Q: The starting design is an antibody Fv against a metal-dependent hydrolase from the Patescibacteria group.

Target: MLAATHAVVGAMIAASVSRPELGYMAAVVSHPVLDFFPHWDLHTRYSQRTKMAILSTSLTDAAIGMGIGWWLFGSQVETTTLFITMFLAQIFDWFEAPFHLFDWHFAPFINIKRLQSWWHTKLGLPWGLVPQMAIFALAIYFAQVN

Starting design: VH: QVQLQESGPGLVKPSETLSLTCTVSGFSVGYGKLHWVRQAPGKGLEWLGVIVKLGVPFYNTPFTSRLTISVDTSKNQFSLKLSSVTAADTAVYYCARQQYHALDHWGQGTLVTVSS VL: EIVLTQSPDFQSVTPKEKVTITCRASQSVRYRLHWYQQKPDQSPKLLIKHASTLLSGIPSRFSGSGSGTDFTLTINSLEAEDAATYYCQQSYGLPWTFGQGTKLEIK

Predicted starting complex, target first:
Amino acid sequence: MLAATHAVVGAMIAASVSRPELGYMAAVVSHPVLDFFPHWDLHTRYSQRTKMAILSTSLTDAAIGMGIGWWLFGSQVETTTLFITMFLAQIFDWFEAPFHLFDWHFAPFINIKRLQSWWHTKLGLPWGLVPQMAIFALAIYFAQVN
Amino acid sequence: QVQLQESGPGLVKPSETLSLTCTVSGFSVGYGKLHWVRQAPGKGLEWLGVIVKLGVPFYNTPFTSRLTISVDTSKNQFSLKLSSVTAADTAVYYCARQQYHALDHWGQGTLVTVSS
Amino acid sequence: EIVLTQSPDFQSVTPKEKVTITCRASQSVRYRLHWYQQKPDQSPKLLIKHASTLLSGIPSRFSGSGSGTDFTLTINSLEAEDAATYYCQQSYGLPWTFGQGTKLEIK
């Protein structure tokens, strides 16, 4: 899923737990669980894009997600805990970045890339956005009632 | 430095509408969840309601027909209106900010007396 | 609606003694239970959030414990300035509710 979606799920996890360390572990686990469901993300057609385009869109995606998570949950969770949890929800995307940007095709980066490719399920647009739109709607609702 | 301050008339006649405004500084009303709580003289605290980020209010059950909470983001204020008041509505009214699921900052409170 | 019942309603206590106030919820509120202190003619002041987290600037003689339905506020060595009314409050579910209050006085 988009790094933004992972960040928002991380923020929901941070707002749901009583102890930050439980949230950190759940955020890391949430990444492969979410990527198992059919979805669309910015990894589509990576081989057809320049490294500058990959970098700019990936950073924008991650930043937007963290901005949304902070806007929704910043008054509910300590700032440091919130950002650590959102980053950990995106952690596999960050470990994959050297593989695409610097052509680091050696361990551990190639192992992470193969592992993520194994559990990803992808859909084209527009249906590939439906589960992510549902997650965003849930996050907005949860932020209001929580 | 977060500050909240209640303002409004201290005396309201029975059957009329009690109207209060909370002026907020140190944060935007659009960012947080904002609550009204009251306390009758010599009694405990009673939660009235909250307004959340999207301007959606949630009211305590006894007040759903009489209570209106609204926000004015341009003035950084939120307000309370309680219609059809009686002597039972005489209380100190507090506005408060929600942070980390608790009410961490409170206004000074304003006494509203319902009397002929 | 989640009802919070505090015990005792009133307590007169000798300075330097340990004070224990309890709050019982009618259903689990997990850790969404908070404690407030209100001195005469003042606004309530948040002391403890999430059952046990002491707010900055609150003396270390205050502590909180519990989860689910049974919660305790403890003042380990009562000081004169601790004479006040104490309230528990849950933020687990709407409507939010307060306990009825516990008034502490100094003997």
């Amino acid at each position: 899923m988009l790094a933004a979606t992972h960040a928002v799920v991380g923020a929901m996890i941070a707002a749901s737990v009583s102890r930050p360390e439980l949230g950190y572990m759940a955020a890391v686990v949430s990444h492969p669980v979410l990527d198992f469901f059919p979805h669309w993300d910015l990894h589509t057609r990576y081989s057809q894009r320049t490294k500058m385009a990959i970098l700019s869109t990936s950073l924008t995606d991650a930043a937007i997600g963290m901005g949304i998570g902070w806007w929704l949950f910043g008054s509910q969770v300590e700032t440091t805990t919130l950002f650590i949890t959102m980053f950990l929800a995106q952690i596999f995307d960050w470990f994959e970045a050297p593989f695409h940007l610097f052509d680091w095709h050696f361990a551990p980066f190639i192992n992470i890339k193969r592992l993520q490719s194994w559990w990803h399920t992808k859909l084209g647009l527009p249906w590939g956005l439906v589960p992510q739109m549902a997650i965003f709607a849930l996050a907005i609702y949860f932020a209001q009632v929580n | 430095q977060v500050q909240l301050q209640e303002s409004g008339p201290g005396l309201v006649k029975p059957s009329e509408t009690l109207s209060l405004t909370c002026t907020v500084s140190g944060f935007s009303v659009g960012y947080g969840k904002l609550h009204w709580v009251r306390q009758a003289p010599g009694k405990g605290l009673e939660w009235l309601g909250v307004i959340v980020k999207l301007g959606v209010p949630f009211y305590n059950t006894p007040f759903t027909s009489r209570l209106t909470i609204s926000v004015d983001t341009s003035k950084n204020q939120f307000s309370l209106k309680l219609s059809s008041v009686t002597a039972a509505d005489t209380a100190v009214y507090y506005c408060a900010r929600q942070q980390y699921h608790a009410l961490d900052h409170w206004g000074q409170g304003t006494l509203v007396t319902v009397s002929s | 609606e989640i009802v919070l019942t505090q015990s005792p309603d009133f307590q007169s206590v000798t300075p330097k003694e340990k004070v224990t106030i309890t709050c019982r919820a009618s259903q689990s509120v997990r850790y969404r239970l908070h404690w407030y202190q209100q001195k005469p003619d003042q606004s309530p002041k948040l002391l403890i959030k999430h059952a046990s987290t002491l707010l900055s600037g609150i003396p270390s003689r205050f502590s909180g414990s519990g989860s689910g339905t049974d919660f305790t506020l403890t003042i380990n060595s009562l000081e004169a300035e601790d004479a006040a009314t104490y309230y528990c409050q849950q933020s687990y579910g709407l409507p939010w509710t307060f306990g009825q209050g516990t008034k502490l006085e100094i003997k």

How does it sit on the target?

A: All structures and binding changes here are computed, with none measured in the lab. Numbering is sequential along each chain.

Heavy Tyr100 lies along target Ser75 through Glu78, with heavy Tyr31 and Gln99 also against Ser75. Heavy Lys33 hydrogen-bonds to the target backbone at Ala143, Gln144 and Asn146, while heavy Lys53 links target Trp71 and Leu72 to Gln144. Heavy His101 and light Arg32 meet target Asn146. This is the initial template, meaning the best design so far, on which each variant is built.

Q: Would phenylalanine in place of heavy Tyr31, threonine in place of heavy Val52 and proline in place of heavy Tyr100 compromise the hold on the target?

A: Yes, the predicted hold is far weaker. Heavy Tyr31 and Val52 normally touch target Ser75 and Gln144, and the variant has no reliable placement. Proline lacks an amide hydrogen and might disrupt the backbone bond between heavy Tyr100 and target Ser75, but no swap is isolated.

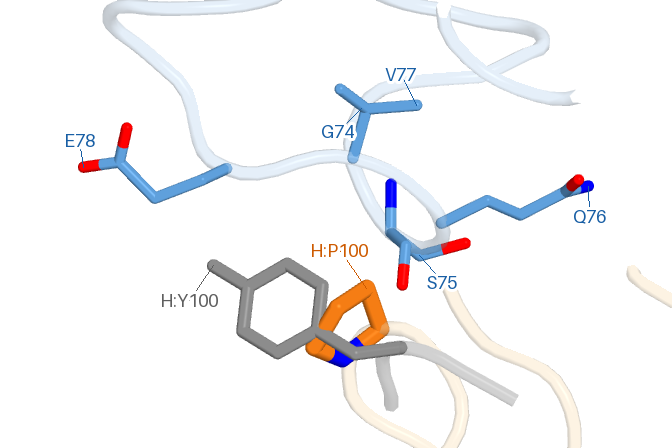
Proline (orange) in place of heavy Tyr100 (gray), with target Gly74 through Glu78 in blue. In every panel, a dashed line is a polar contact in that particular model; the text goes by what most predictions agree on, which may be fewer bonds.

Q: Do valine in place of heavy Lys53, histidine in place of heavy Leu54 and phenylalanine in place of heavy Tyr100 weaken binding?

A: Yes, predicted binding falls sharply. The new contacts are uncertain. Valine cannot reproduce lysine's side-chain bonds to target Trp71 and Leu72, histidine changes the surface against target Gln144, and phenylalanine drops a hydroxyl. Any of these could contribute.

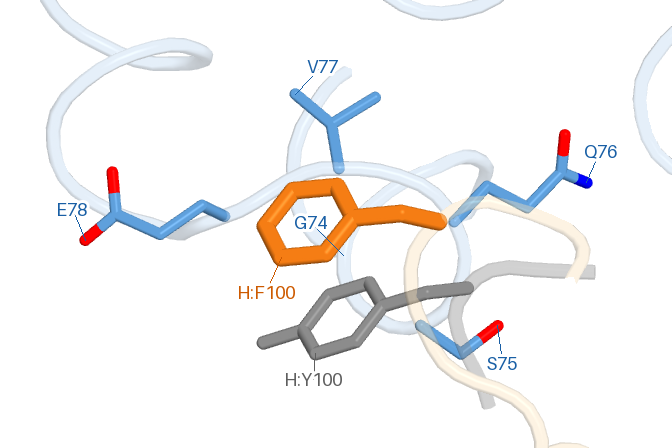
Phenylalanine in place of heavy Tyr100, beside target Gly74 through Glu78.

Q: Does the variant with leucine in place of heavy His101 bind less well than the template?

A: Yes, far less well in the prediction. Histidine rests against target Gln76 and Asn146, whereas the leucine variant cannot be placed with confidence. A flat, polar ring probably suits those amide-bearing neighbors better than a branched hydrocarbon.

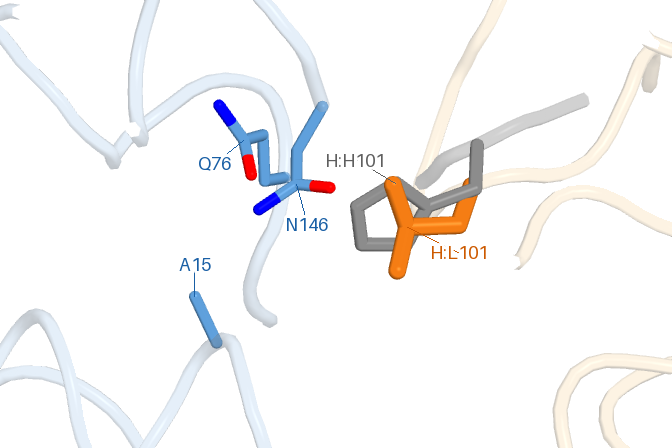
Leucine in place of heavy His101, with target Ala15, Gln76 and Asn146.

Q: Which direction does affinity move with proline in place of heavy Leu34, alanine in place of heavy Gln99 and glutamine in place of heavy Tyr100?

A: Steeply downward, as modelled. No dependable arrangement emerges. Two swaps alter side chains that cover target Ser75. Heavy Leu34 has no lasting target contact, but proline there might distort the support for its loop.

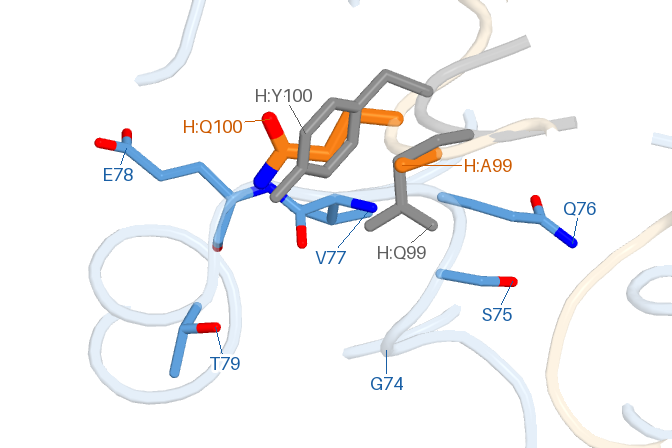
Glutamine in place of heavy Tyr100 and alanine in place of heavy Gln99, with target Gly74 through Thr79.

Q: Would isoleucine in place of heavy Tyr31, leucine in place of heavy Gln99 and serine in place of light Arg32 loosen the hold?

A: Yes, it is expected to loosen greatly. Both original heavy residues touch target Ser75, and light Arg32 hydrogen-bonds to target Asn146. Serine may be too short for that bond, though the variant's geometry is unresolved and the effects cannot be separated.

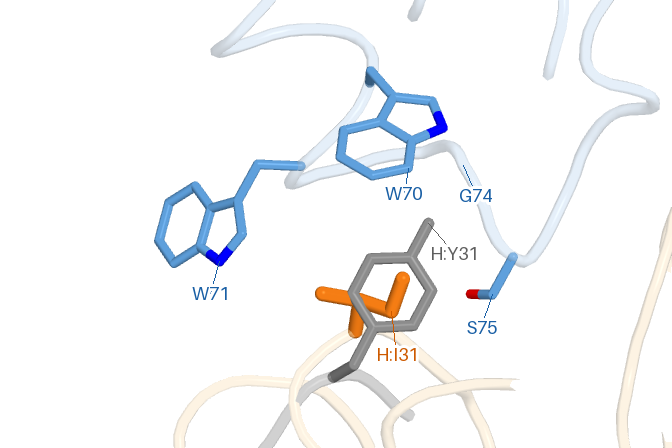
Isoleucine in place of heavy Tyr31, with target Trp70, Trp71, Gly74 and Ser75.

Q: Does tyrosine in place of light Leu94 weaken binding?

A: No, predicted binding looks about the same. Leucine makes no consistent contact, while tyrosine hydrogen-bonds to the backbone of target Gln144. That bond may only repay the cost of displacing water. The template keeps leucine.

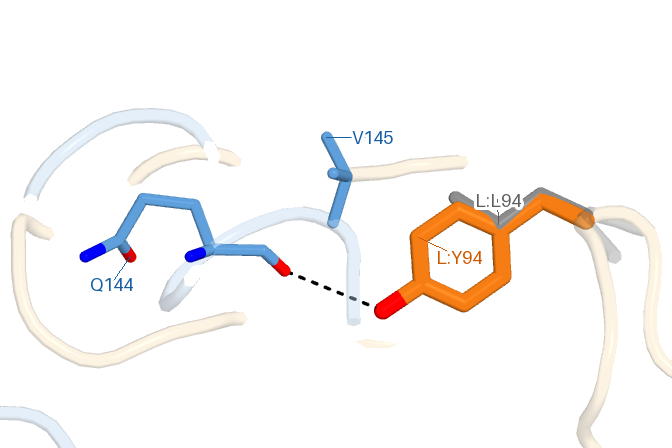
Tyrosine in place of light Leu94, with target Gln144 and Val145.

Q: Does the variant with aspartate in place of heavy Tyr31 bind less well?

A: No, it is predicted to bind about as well, and the template stays. Aspartate gives up the contact with target Ser75. Elsewhere, heavy Lys53 trades its bond to target Leu72 for packing against Trp71, and light Arg32 gains a bond to the backbone of target Ala15. The ring seems dispensable here, perhaps because these shifts compensate.

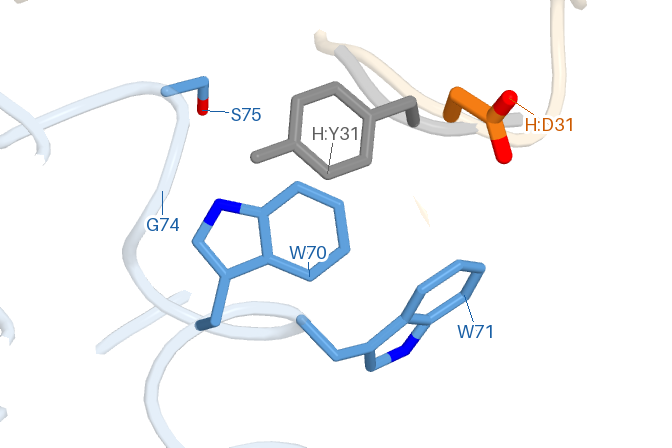
Aspartate in place of heavy Tyr31, with target Trp70, Trp71, Gly74 and Ser75.

Q: Which way does affinity go with histidine in place of light Arg32?

A: Computed affinity goes far down. Arginine hydrogen-bonds to target Asn146, and with histidine the complex has no trustworthy arrangement. Being shorter and mostly neutral, histidine may lack the necessary reach or charge.

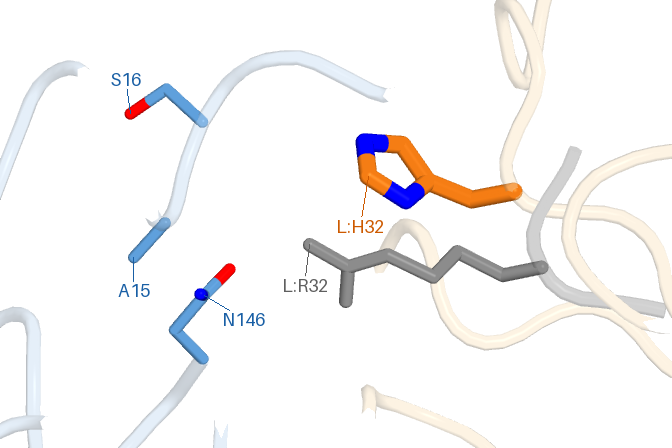
Histidine in place of light Arg32, with target Ala15, Ser16 and Asn146.

Q: Would isoleucine in place of heavy Tyr100 compromise the hold?

A: Yes, severely, according to the prediction. Tyrosine spreads across target Ser75 through Glu78 and pairs its backbone with Ser75. Isoleucine's contacts are undetermined, but its compact, branched shape probably covers that stretch poorly.

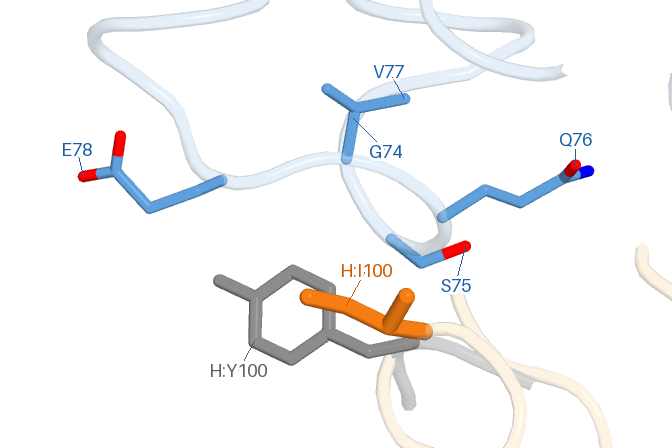
Isoleucine in place of heavy Tyr100, beside target Gly74 through Glu78.

Q: Does threonine in place of heavy Gln98 weaken binding?

A: No, it strengthens predicted binding, and this variant becomes the template. Glutamine only grazes target Asn146, and threonine has no stable contact. Heavy Lys53 exchanges its bond to target Leu72 for packing against Trp71, and heavy Gln99 leaves target Ser75. These contacts do not readily explain the gain; an effect on the shape of the third heavy loop is possible.

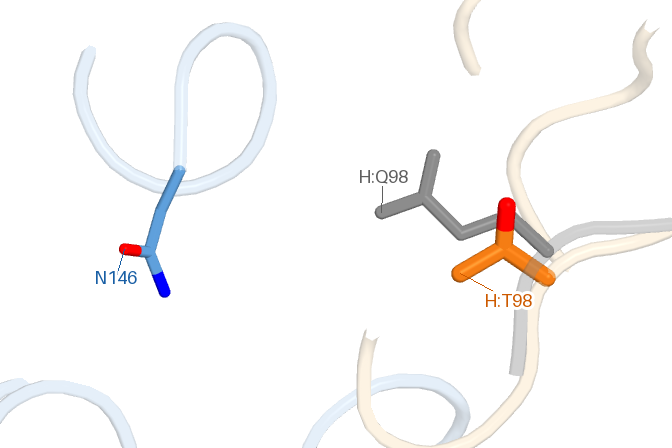
Threonine in place of heavy Gln98, with target Asn146.

Q: With serine in place of heavy Tyr31, tryptophan in place of heavy Tyr100 and alanine in place of light Arg30, does the variant bind less well than this template?

A: Yes, it is modelled to bind far less well. In the template, heavy Tyr31 bonds to the backbone of target Gly74, and light Arg30 brushes target Ser16. The variant's position is unclear. Tryptophan might be too bulky along target Ser75 through Glu78, but the other swaps could also matter.

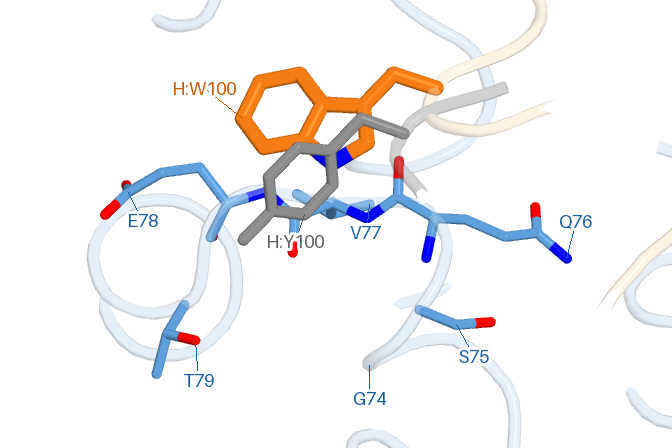
Tryptophan in place of heavy Tyr100, beside target Gly74 through Thr79.

Q: Where does affinity move with serine in place of heavy Lys33, isoleucine in place of heavy Lys53 and asparagine in place of light Tyr31?

A: Sharply downward in the prediction. No convincing fit is found. The variant removes both lysines that bond to the target backbone, at Trp71 and around Gln144, plus the ring against target Ser18. Losing those long hydrogen-bond donors is a plausible cause, though unproven.

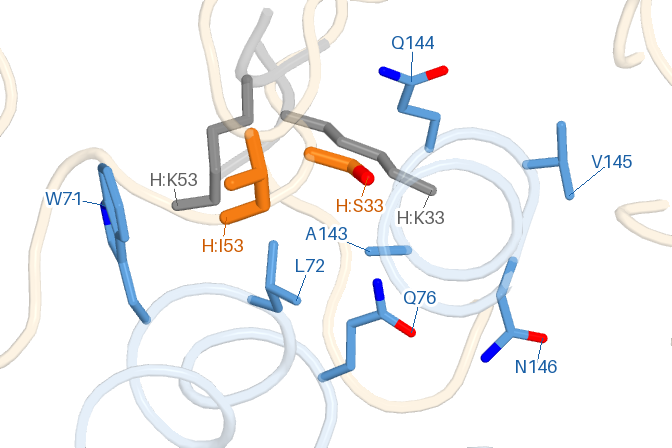
Isoleucine in place of heavy Lys53 and serine in place of heavy Lys33, with target Trp71, Leu72 and Ala143 through Asn146.

Q: Would serine in place of heavy Tyr31, histidine in place of heavy Val52 and glutamine in place of heavy Tyr100 loosen the hold?

A: Yes, the computed hold is much weaker. Both rings against target Ser75 disappear, and histidine might crowd target Gln144 where valine fits. Without a reliable structure, those explanations remain tentative.

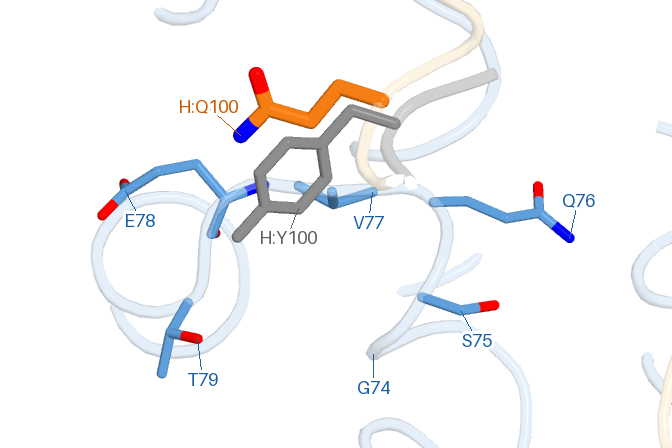
Glutamine in place of heavy Tyr100, beside target Gly74 through Thr79.

Q: Do tyrosine in place of heavy Gly32, asparagine in place of light Gly93 and tyrosine in place of light Leu94 weaken binding?

A: No, predicted binding strengthens, and all three enter the template. Heavy Tyr32 rests against target Ser75, which glycine hardly reaches. Light Tyr94 adds packing against target Val145, while light position 93 still has no regular contact. Heavy Tyr31 gains a bond to the backbone of target Trp70 and packing against Trp71 and Gly74, as heavy Leu54 releases target Gln144.

Broader aromatic coverage may help, but the credit belongs to the combination. Light Tyr94 alone makes little predicted difference on the starting design.

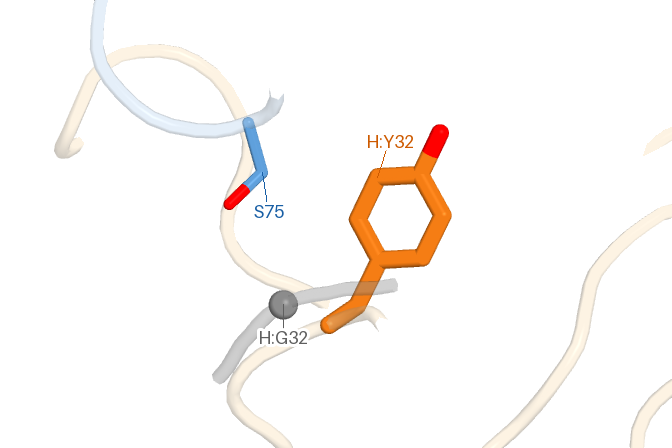
Tyrosine in place of heavy Gly32, with target Ser75.

Q: Does the variant with glutamine in place of light Arg32 bind less well?

A: Yes, it is expected to bind far less well. Arginine's bond to target Asn146 gives way to an uncertain arrangement. Glutamine can donate hydrogen bonds too, so, as with histidine, the result suggests that length or positive charge matters.

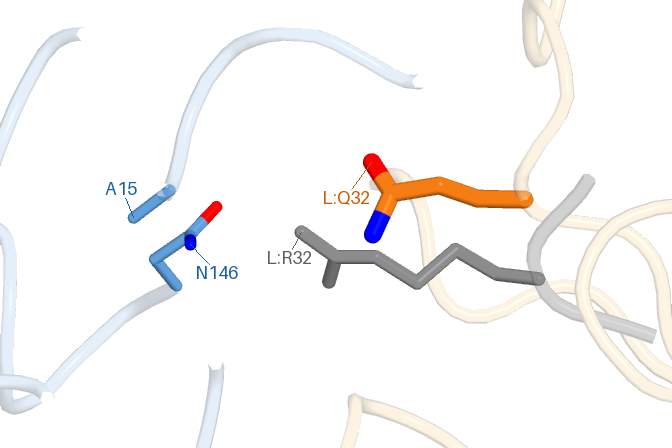
Glutamine in place of light Arg32, with target Ala15 and Asn146.

Q: Which direction does affinity take with tryptophan in place of heavy Tyr31, glycine in place of heavy Lys33 and asparagine in place of light Tyr31?

A: Downward, as predicted. Heavy Trp31 lies against target Trp70 and Trp71 but lacks tyrosine's hydrogen bond. Glycine loses lysine's bonds to target Ala143, Gln144 and Asn146, and light Asn31 only skims target Ser18. New packing between heavy Leu54 and target Trp71 apparently cannot offset these losses.

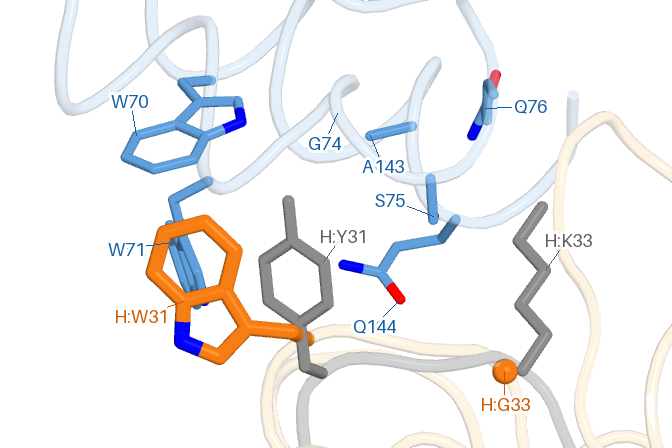
Tryptophan in place of heavy Tyr31 and glycine in place of heavy Lys33, with target Trp70, Trp71, Ala143 and Gln144.

Q: Would alanine in place of heavy Pro57 compromise the hold?

A: Unlikely; the predicted hold tightens, and the swap joins the template. Neither residue keeps contact with the target, but nearby heavy Leu54 now settles against target Trp71. Removing proline's constraint may let the second heavy loop adjust.

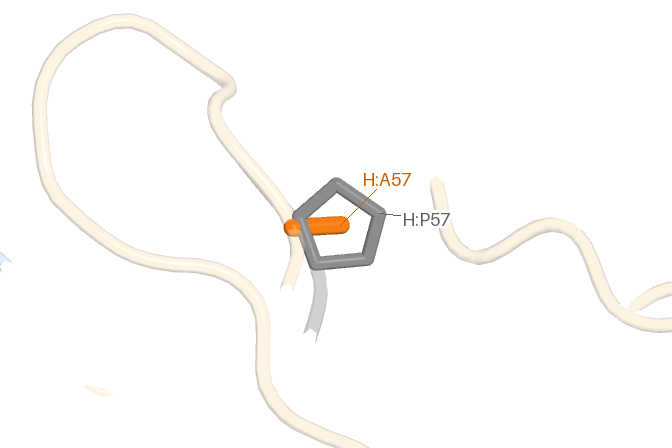
Alanine in place of heavy Pro57, with no target residue near enough to show.

Q: Which design comes out best overall?

A: The one carrying heavy Tyr32, Ala57 and Thr98 with light Asn93 and Tyr94. Its predicted binding is far better than the starting design's, with moderate confidence in the modelled interface.

Its sequence is: VH: QVQLQESGPGLVKPSETLSLTCTVSGFSVGYYKLHWVRQAPGKGLEWLGVIVKLGVAFYNTPFTSRLTISVDTSKNQFSLKLSSVTAADTAVYYCARTQYHALDHWGQGTLVTVSS VL: EIVLTQSPDFQSVTPKEKVTITCRASQSVRYRLHWYQQKPDQSPKLLIKHASTLLSGIPSRFSGSGSGTDFTLTINSLEAEDAATYYCQQSYNYPWTFGQGTKLEIK

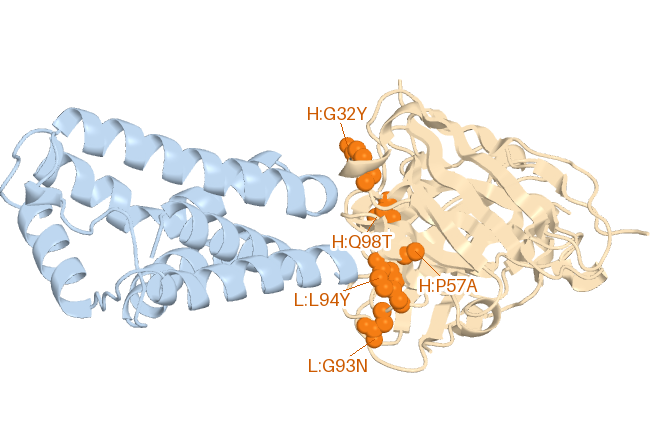
The whole final complex, with the target pale blue, the binder pale orange and side chains that differ from the start as orange spheres.

Q: What does this target want from a binder?

A: The predictions favor engaging two target stretches together, Trp70 through Glu78 and Ala143 through Asn146. Single swaps give the clearest support for tyrosine's broad ring at heavy 100, a polar ring at heavy 101 and long, positive arginine at light 32. Heavy Lys33 and Lys53 supply long donors to the target backbone, although their evidence comes from combined swaps.

Around that core, the predictions favor tyrosines at heavy 32 and light 94, against target Ser75 and Val145, as a set with light Asn93. Hydrophobic heavy Val52, Val56 and Phe58 surround target Gln144. Threonine at heavy 98 and alanine at heavy 57 seem to help indirectly, and heavy 31 tolerates aspartate, at least in the starting design.

The predictions argue against branched aliphatic side chains at heavy 100 or 101, shorter neutral ones at light 32, and combinations that remove either heavy Lys33 or Lys53.